Mutating a minibinder against thioredoxin

The target is a thioredoxin from Gammaproteobacteria, and the sequence used may be one domain of the protein.

Target sequence: MNAVNVIDVTEANFQQVMVEESAQRLVILDFWAEWCAPCKALGPILEKLAQEYAGQFLLAKINADEQQAITAQFGIRSLPTVAFVKNGQPVDAFQGAEPESAIRERLQQHLPAPWEGLIEDARQLASNGQVAEALPLLREAYTQSDEQFEVGLILADCLLQLKRANDANELLKGATLEQQLNPQYKELMSRLELMLDAADSPEIRELQAQLAEDPDNADLKMELAVQLQQADRAEEALELMLSILQKDKNYADGAARKTMLDMISGLGKGDPLAARYQRKLFTLLY

The binder is a helical minibinder of 63 residues.

Starting sequence: QSLFAFFGFSRGQFREAYRLRHMTPEEREEFLEELRRDMREAFESGNFREYWARFLRRARRRR

Backbone model:
Amino acid sequence: MNAVNVIDVTEANFQQVMVEESAQRLVILDFWAEWCAPCKALGPILEKLAQEYAGQFLLAKINADEQQAITAQFGIRSLPTVAFVKNGQPVDAFQGAEPESAIRERLQQHLPAPWEGLIEDARQLASNGQVAEALPLLREAYTQSDEQFEVGLILADCLLQLKRANDANELLKGATLEQQLNPQYKELMSRLELMLDAADSPEIRELQAQLAEDPDNADLKMELAVQLQQADRAEEALELMLSILQKDKNYADGAARKTMLDMISGLGKGDPLAARYQRKLFTLLY
Amino acid sequence: QSLFAFFGFSRGQFREAYRLRHMTPEEREEFLEELRRDMREAFESGNFREYWARFLRRARRRR
Repeated sequence: MNAVNVIDVTEANFQQVMVEESAQRLVILDFWAEWCAPCKALGPILEKLAQEYAGQFLLAKINADEQQAITAQFGIRSLPTVAFVKNGQPVDAFQGAEPESAIRERLQQHLPAPWEGLIEDARQLASNGQVAEALPLLREAYTQSDEQFEVGLILADCLLQLKRANDANELLKGATLEQQLNPQYKELMSRLELMLDAADSPEIRELQAQLAEDPDNADLKMELAVQLQQADRAEEALELMLSILQKDKNYADGAARKTMLDMISGLGKGDPLAARYQRKLFTLLY
Repeated sequence: QSLFAFFGFSRGQFREAYRLRHMTPEEREEFLEELRRDMREAFESGNFREYWARFLRRARRRR
């Protein structure tokens, strides 16, 4: 445990608190005095929170009687005064004692959300070539952010790097007209459209047309499923294979079952699609 | 965008936090040097005190 959670401000450390510390984390300035009864009720609450938050913010206590020059620089007119500082600038303040619940609400407004840390972790993984490992963190961040558009763009970029064009399309197709003006959105859509065009080959369209005229033809479904799998349209391929096996578990002397197992295996360990269709296949066979 | 303008010109918005999180170490150190310089200049001119007093007055009225 190396983080300093509480500091008494002096002229010697004032610049470090206001510049270096506030550039790295939220800094809470607590102006107090020994004669100030509400200050003495508030201080222990702030100190408890500083320890609980384990260095996510720095509590910087300023004794107004001992640090008169510093206190004057802030124009303090009453005690207690509490100020929230980021990057050398005030972002919030209150005067007078407040209950712990109110202080916690202010902390939530000014501390990074947990999902911001997930995005940073995912970016580190992606920068190391571990894009597949970044995906679940980005999915969780997207959910925790209440599906924020900018997080969705990051998630979509990750999906495109993994050749998951249909999943990226589902995220990007719901953008509003204003959101569609975003330069990163436009770049992702251009990449997505190229990938979708490449995945919709003439061979696939021909097989789809043939199947539309003969909807129960299992041989056409198998041929189409192989083409879809090769075009990175795995979910569509797996649904076709499942539909074949639902009617005949032993179609083509078990070749359909083997083909579906190979498609699932080809998605890789830990892939959510693989897990879902492995469960569907198990349910069907047993 | 000048860090002095950011520091000495409050708009009630701190949109720069996202950009600052994504700075390189060199960009971060340059930001810190500008902030130190701007703070020193604000102290010497009295602008620091005026800015903070105005902010705290507004915060009291919102209670």

The site combines hydrophobic residues from the target's helices (F14, M18, V19, F74) and strands (A83, V85, P90, A93) with charged ones such as E20 and E98. The starting binder meets it mainly through helices 3 and 4. All structures and outcomes here come from computational prediction of the interface, not from measurement. Each mutant is made from, and compared with, the best design so far, called the reference.

1. Problem: What does L32R do in binder helix 3? Solution: It is predicted to be severely damaging. The leucine only grazes target V19 and A23, yet with arginine the binder cannot be placed reliably. A long, charged side chain may fit poorly beside these nonpolar residues, though there is no dependable structure to confirm it. The starting design remains the reference.

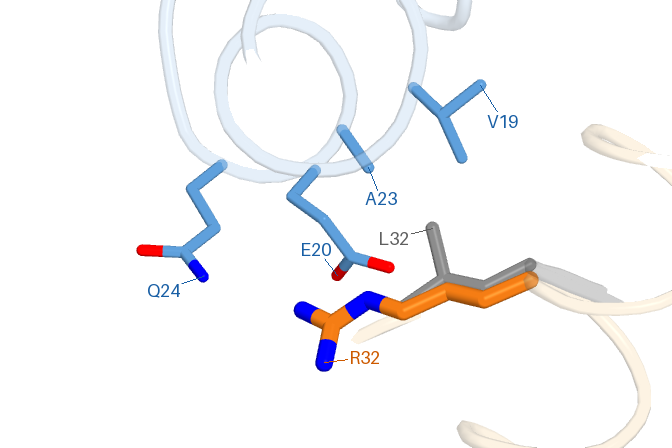
L32R beside target V19, E20, A23 and Q24, with the old side chain in gray, the new one in orange and target residues in blue. Here and below, any dashes link polar atoms that lie close in one sampled model; a bond that most other predictions lack is treated as absent in the text.

2. Problem: How do F14Q in helix 2 and F31Y in helix 3 fare together? Solution: The pair comes out far behind in the prediction and is dropped. Binder position 14 has no stable contact either way. Binder F31 brushes target A23 and N87, whereas the tyrosine hydrogen-bonds to N87. The binder also shifts, gaining contacts with target L29, R123 and Q124. These gains do not explain the setback, and neither mutation can be blamed alone.

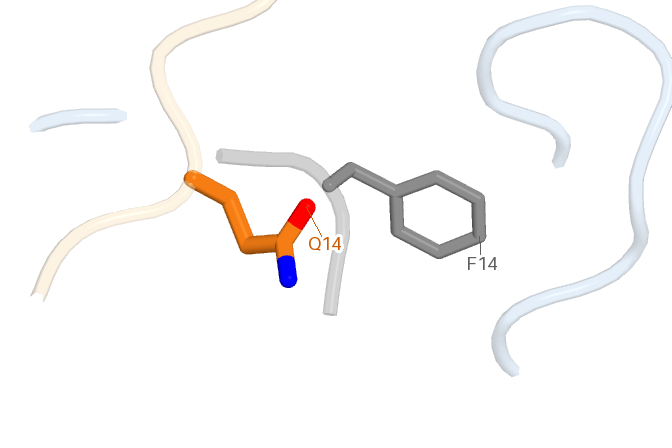
F14Q, with the old binder laid onto the new pose and no target residue near enough to draw.

3. Problem: What follows from L35M in helix 3? Solution: It is predicted to improve binding and becomes the reference. Methionine rests against target V19 and N87, just as leucine does. The gains appear elsewhere: binder F14 meets target E116, and binder E16 hydrogen-bonds to target N87. The flexible, unbranched methionine may let helix 2 settle against the target.

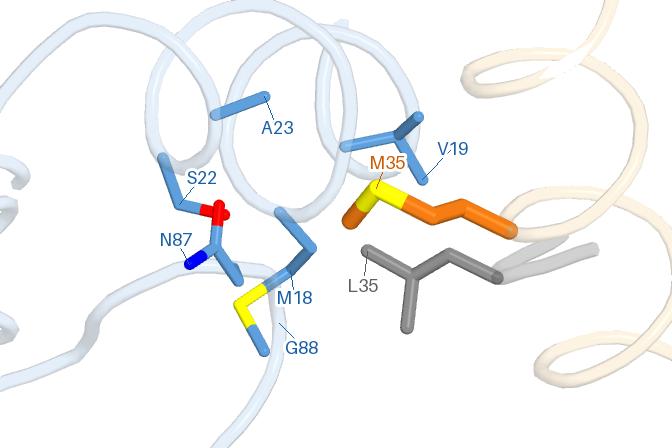
L35M among target M18, V19, S22, A23, N87 and G88.

4. Problem: What about Y51H in helix 4 with R63K at the C-terminus? Solution: The combination is predicted to be neutral and is not kept. Binder position 51 trades packing against target P90 for a hydrogen bond to Q89. Lysine at position 63 loses the salt bridge to target E98, but also escapes the like charge of target R106. Gains and losses may cancel.

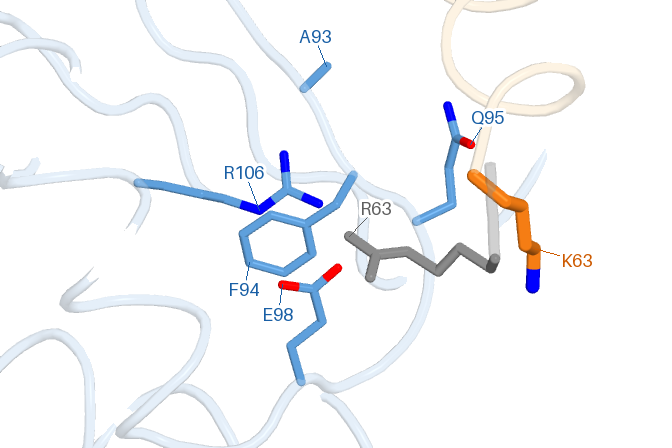
R63K with target A93, F94, Q95, E98 and R106.

5. Problem: How does the binder respond to W52M in helix 4? Solution: The mutation is computed to be strongly unfavorable and is discarded. Tryptophan lies against target F74, A83, V85 and P90, while the mutant has no trustworthy bound arrangement. The broad indole ring probably fills this hydrophobic patch in a way that slender methionine cannot.

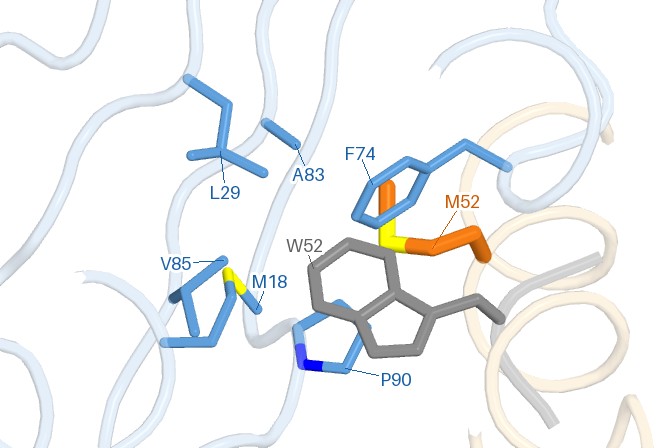
W52M with target M18, L29, F74, A83, V85 and P90.

6. Problem: What happens with L20F in helix 2 plus F43W in helix 3? Solution: This mutant comes out ahead in the prediction, and both mutations join L35M in the reference. Each position keeps its target partners: A23 and Q24 for position 20, F14 and Q73 for position 43. Binder L32 now sits against target V19, while binder F48 leaves target M18. Larger aromatic side chains may cover the same surfaces more fully, but their separate contributions are unknown.

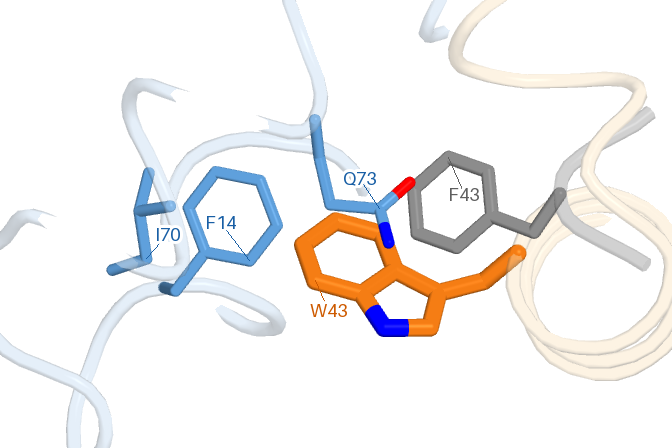
F43W beside target F14, I70 and Q73.

7. Problem: What is the effect of L3F in helix 1? Solution: It is predicted to be tolerated, leaving the reference unchanged. Leucine contacts target A126, I154, D157 and C158, and its backbone hydrogen-bonds to D157. Phenylalanine instead meets target A126, V131 and Q161, apparently exchanging one adequate seat for another.

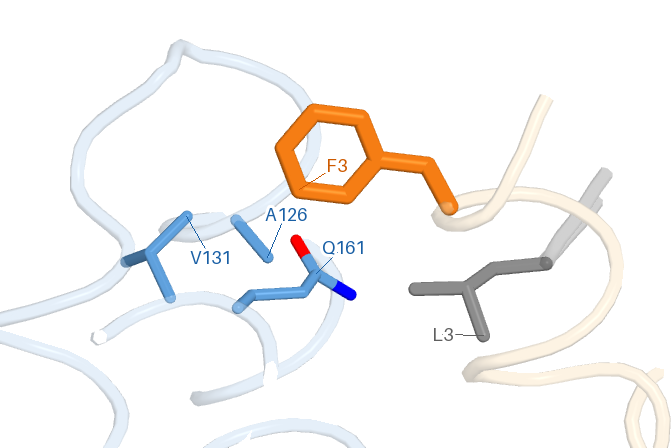
L3F near target A126, V131 and Q161, with the old binder overlaid on the new pose.

8. Problem: Where does R60F in helix 4 leave the design? Solution: It comes out level in the prediction and is not adopted. Arginine leans on target Q95, and the ring reaches A93 and F94 as well. However, binder F55 and A59 lose target A93, and binder L56 loses target T81, which may offset the added packing.

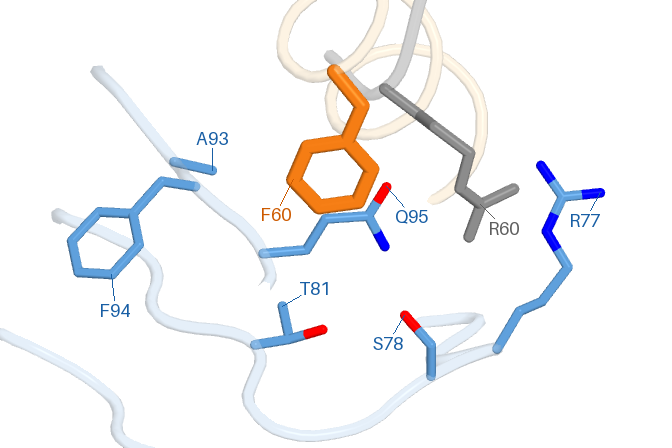
R60F with target R77, S78, T81, A93, F94 and Q95.

9. Problem: How does L3R in helix 1 compare? Solution: The predicted effect is neutral, so leucine stays. Arginine holds none of leucine's contacts, and binder F6, F9 and R63 lose interactions with target D157, Q184 and E98, respectively. Binder Y18 gains a hydrogen bond to the backbone of target G117. That so much can go without a penalty suggests that the packing at position 3 is dispensable.

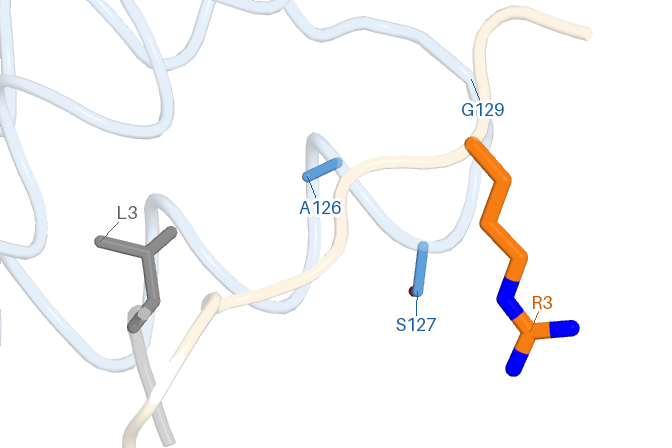
L3R near target A126, S127 and G129, with the old binder superimposed on the new pose.

10. Problem: What does F7Y change in helix 1? Solution: It is predicted to be tolerated, without displacing the reference. The ring moves from target I119, R123 and I154 to L153, I154 and Q184. Binder F4 gains packing, while binder F6 and F9 lose some. Helix 1 seems able to lie in several comparable ways.

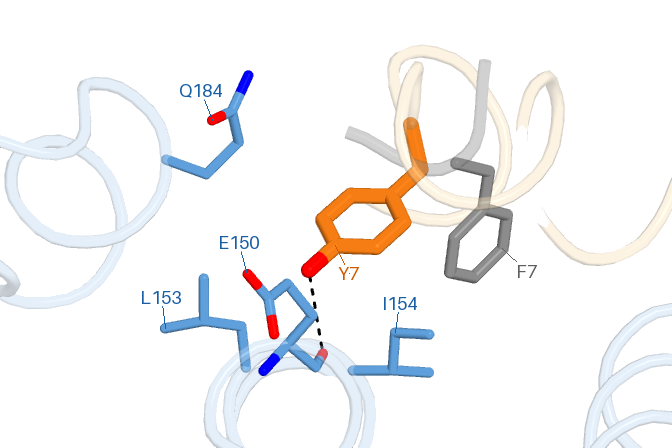
F7Y near target E150, L153, I154 and Q184, with the old binder laid onto the new pose.

11. Problem: What comes of combining F4P and A5P in helix 1? Solution: Together they are computed to be neutral and are not retained. Binder position 4 loses target S127, and position 5 has no lasting contact before or after. Binder F6, F9 and F55 also shed contacts. Proline usually disrupts helices, but is often accommodated near their first turn, which may apply here.

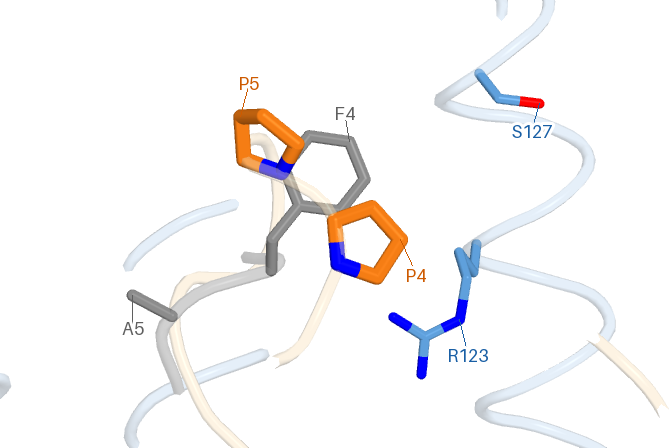
F4P and A5P with target R123 and S127.

12. Problem: How does Q1S at the N-terminus perform? Solution: Predicted binding is about the same, and the reference stands. Glutamine skims target Q161, whereas serine hydrogen-bonds to target E187 through both backbone and side chain. Binder L3 gains target Q161, and binder F9 loses target Q184. Hydrogen bonds at a mobile chain end may add little because water competes for them.

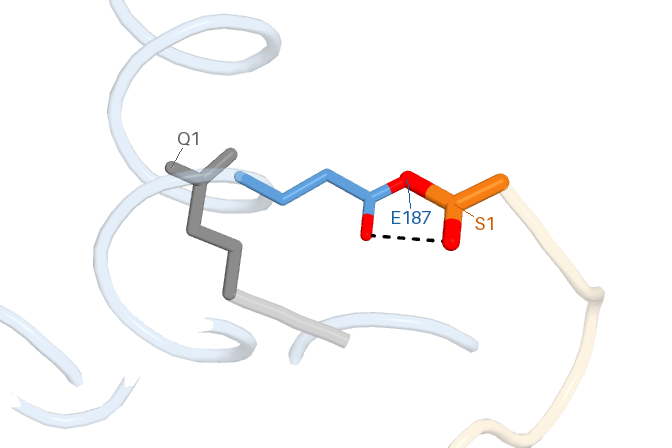
Q1S beside target E187, with the old binder overlaid on the new pose.

13. Problem: What results when L3F accompanies W52M? Solution: The pair is predicted to impair binding and is set aside. Binder F3 packs broadly, including against target L138 and Q161, but lacks leucine's backbone hydrogen bond. Binder M52 keeps target F74, A83 and P90 and swaps V85 for A93, while binder F48 and R49 lose target Q73. The single mutants point to W52M as the likely cause, although the contacts do not establish why the penalty is milder here.

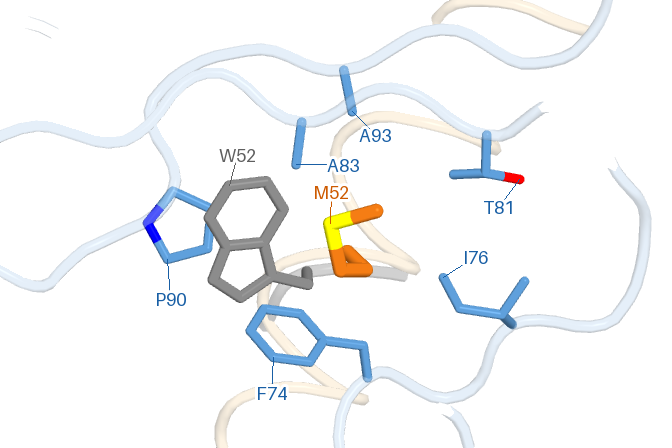
W52M with target F74, I76, T81, A83, P90 and A93, the old binder laid onto the new pose.

14. Problem: And Y18E in helix 2 together with W52M? Solution: This mutant is predicted to be highly deleterious and is not carried forward. Binder Y18 rests on target E116, whereas glutamate lies against target E120, bringing two negative charges together. Binder M52 has the same partners as in the previous mutant. Repulsion may contribute, but W52M alone is already very costly, so the share of Y18E is uncertain.

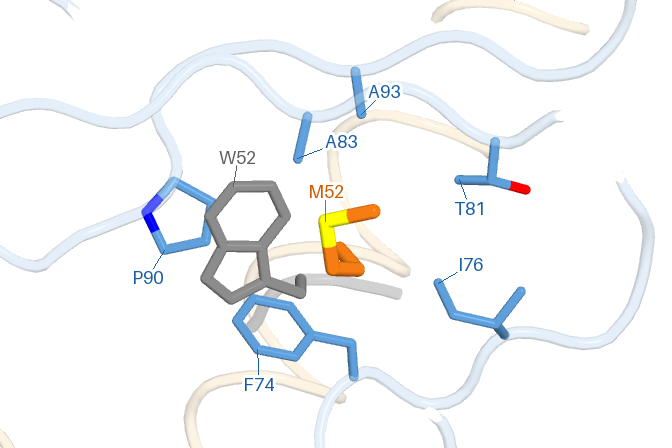
W52M among target F74, I76, T81, A83, P90 and A93, with the old binder superimposed on the new pose.

15. Problem: What does S2N do in the N-terminal loop? Solution: It is predicted to be neutral, and serine is retained. Both small polar residues make only glancing contact with target D157 and Q161, so little seems to depend on them. Binder F4 picks up target I154 as binder F9 releases target Q184.

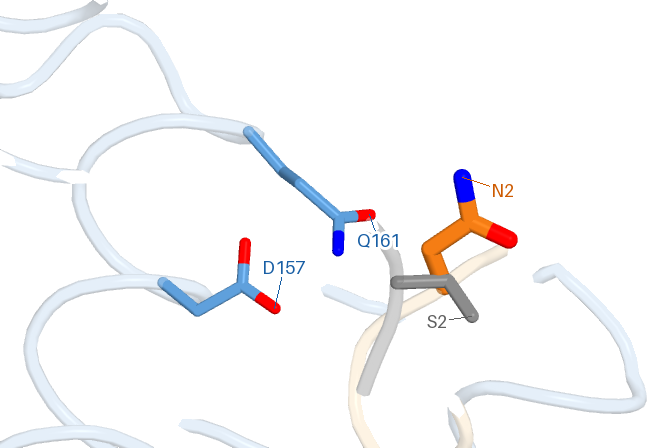
S2N beside target D157 and Q161.

16. Problem: How does R60L in helix 4 turn out? Solution: It ties with the reference in the prediction and is not kept. Like phenylalanine, leucine adds target A93 and F94 to the Q95 contact, with the same losses at binder F55, L56 and A59. Binder F4 and W52 gain target A126 and M18, respectively. A hydrophobic residue here appears mostly to redistribute packing.

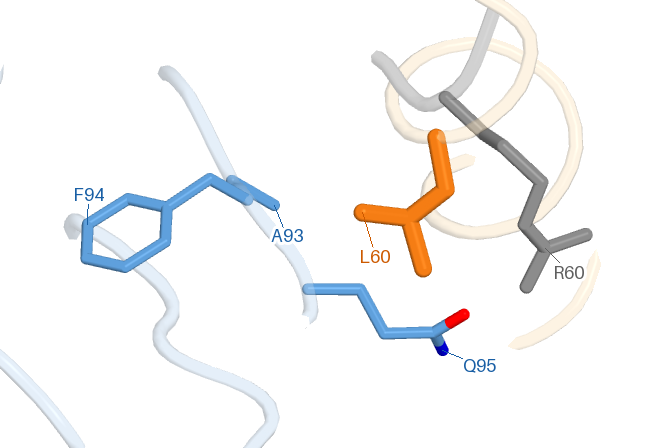
R60L near target A93, F94 and Q95, with the old binder overlaid on the new pose.

The best design overall is mutant 6, carrying L20F, L35M and F43W. It comes out far ahead of the start in the prediction, and its interface is modelled with confidence.

Final sequence: QSLFAFFGFSRGQFREAYRFRHMTPEEREEFLEEMRRDMREAWESGNFREYWARFLRRARRRR

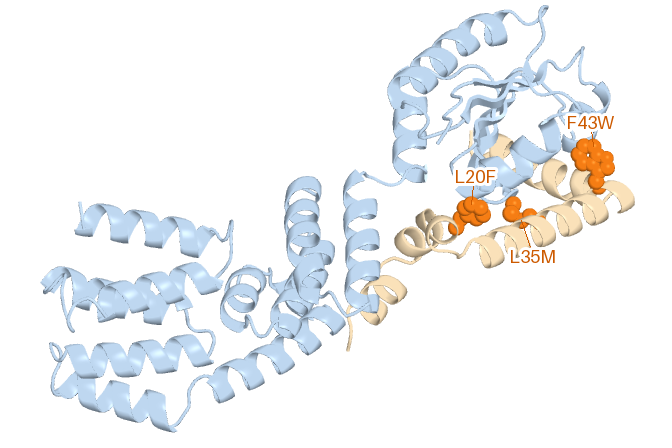
The whole final complex, with the target in pale blue, the binder in pale orange and the side chains changed by L20F, L35M and F43W as orange spheres.

The predictions favor a hydrophobic interface centered on binder helices 3 and 4. Binder position 52 calls for a large aromatic side chain, tryptophan here, against target F74, A83, V85 and P90, flanked by binder F48, Y51 and F55. Around target V19, they favor nonpolar residues: leucine at binder position 32 and methionine at 35. Phenylalanine at 20 and tryptophan at 43 are favored as a pair. Helix 1, the chain ends and position 60 accept varied side chains without predicted gain. The changes to avoid are methionine at 52, arginine at 32 and the combination of F14Q with F31Y, while a negative charge at binder position 18, near target E120, remains suspect but untested on its own.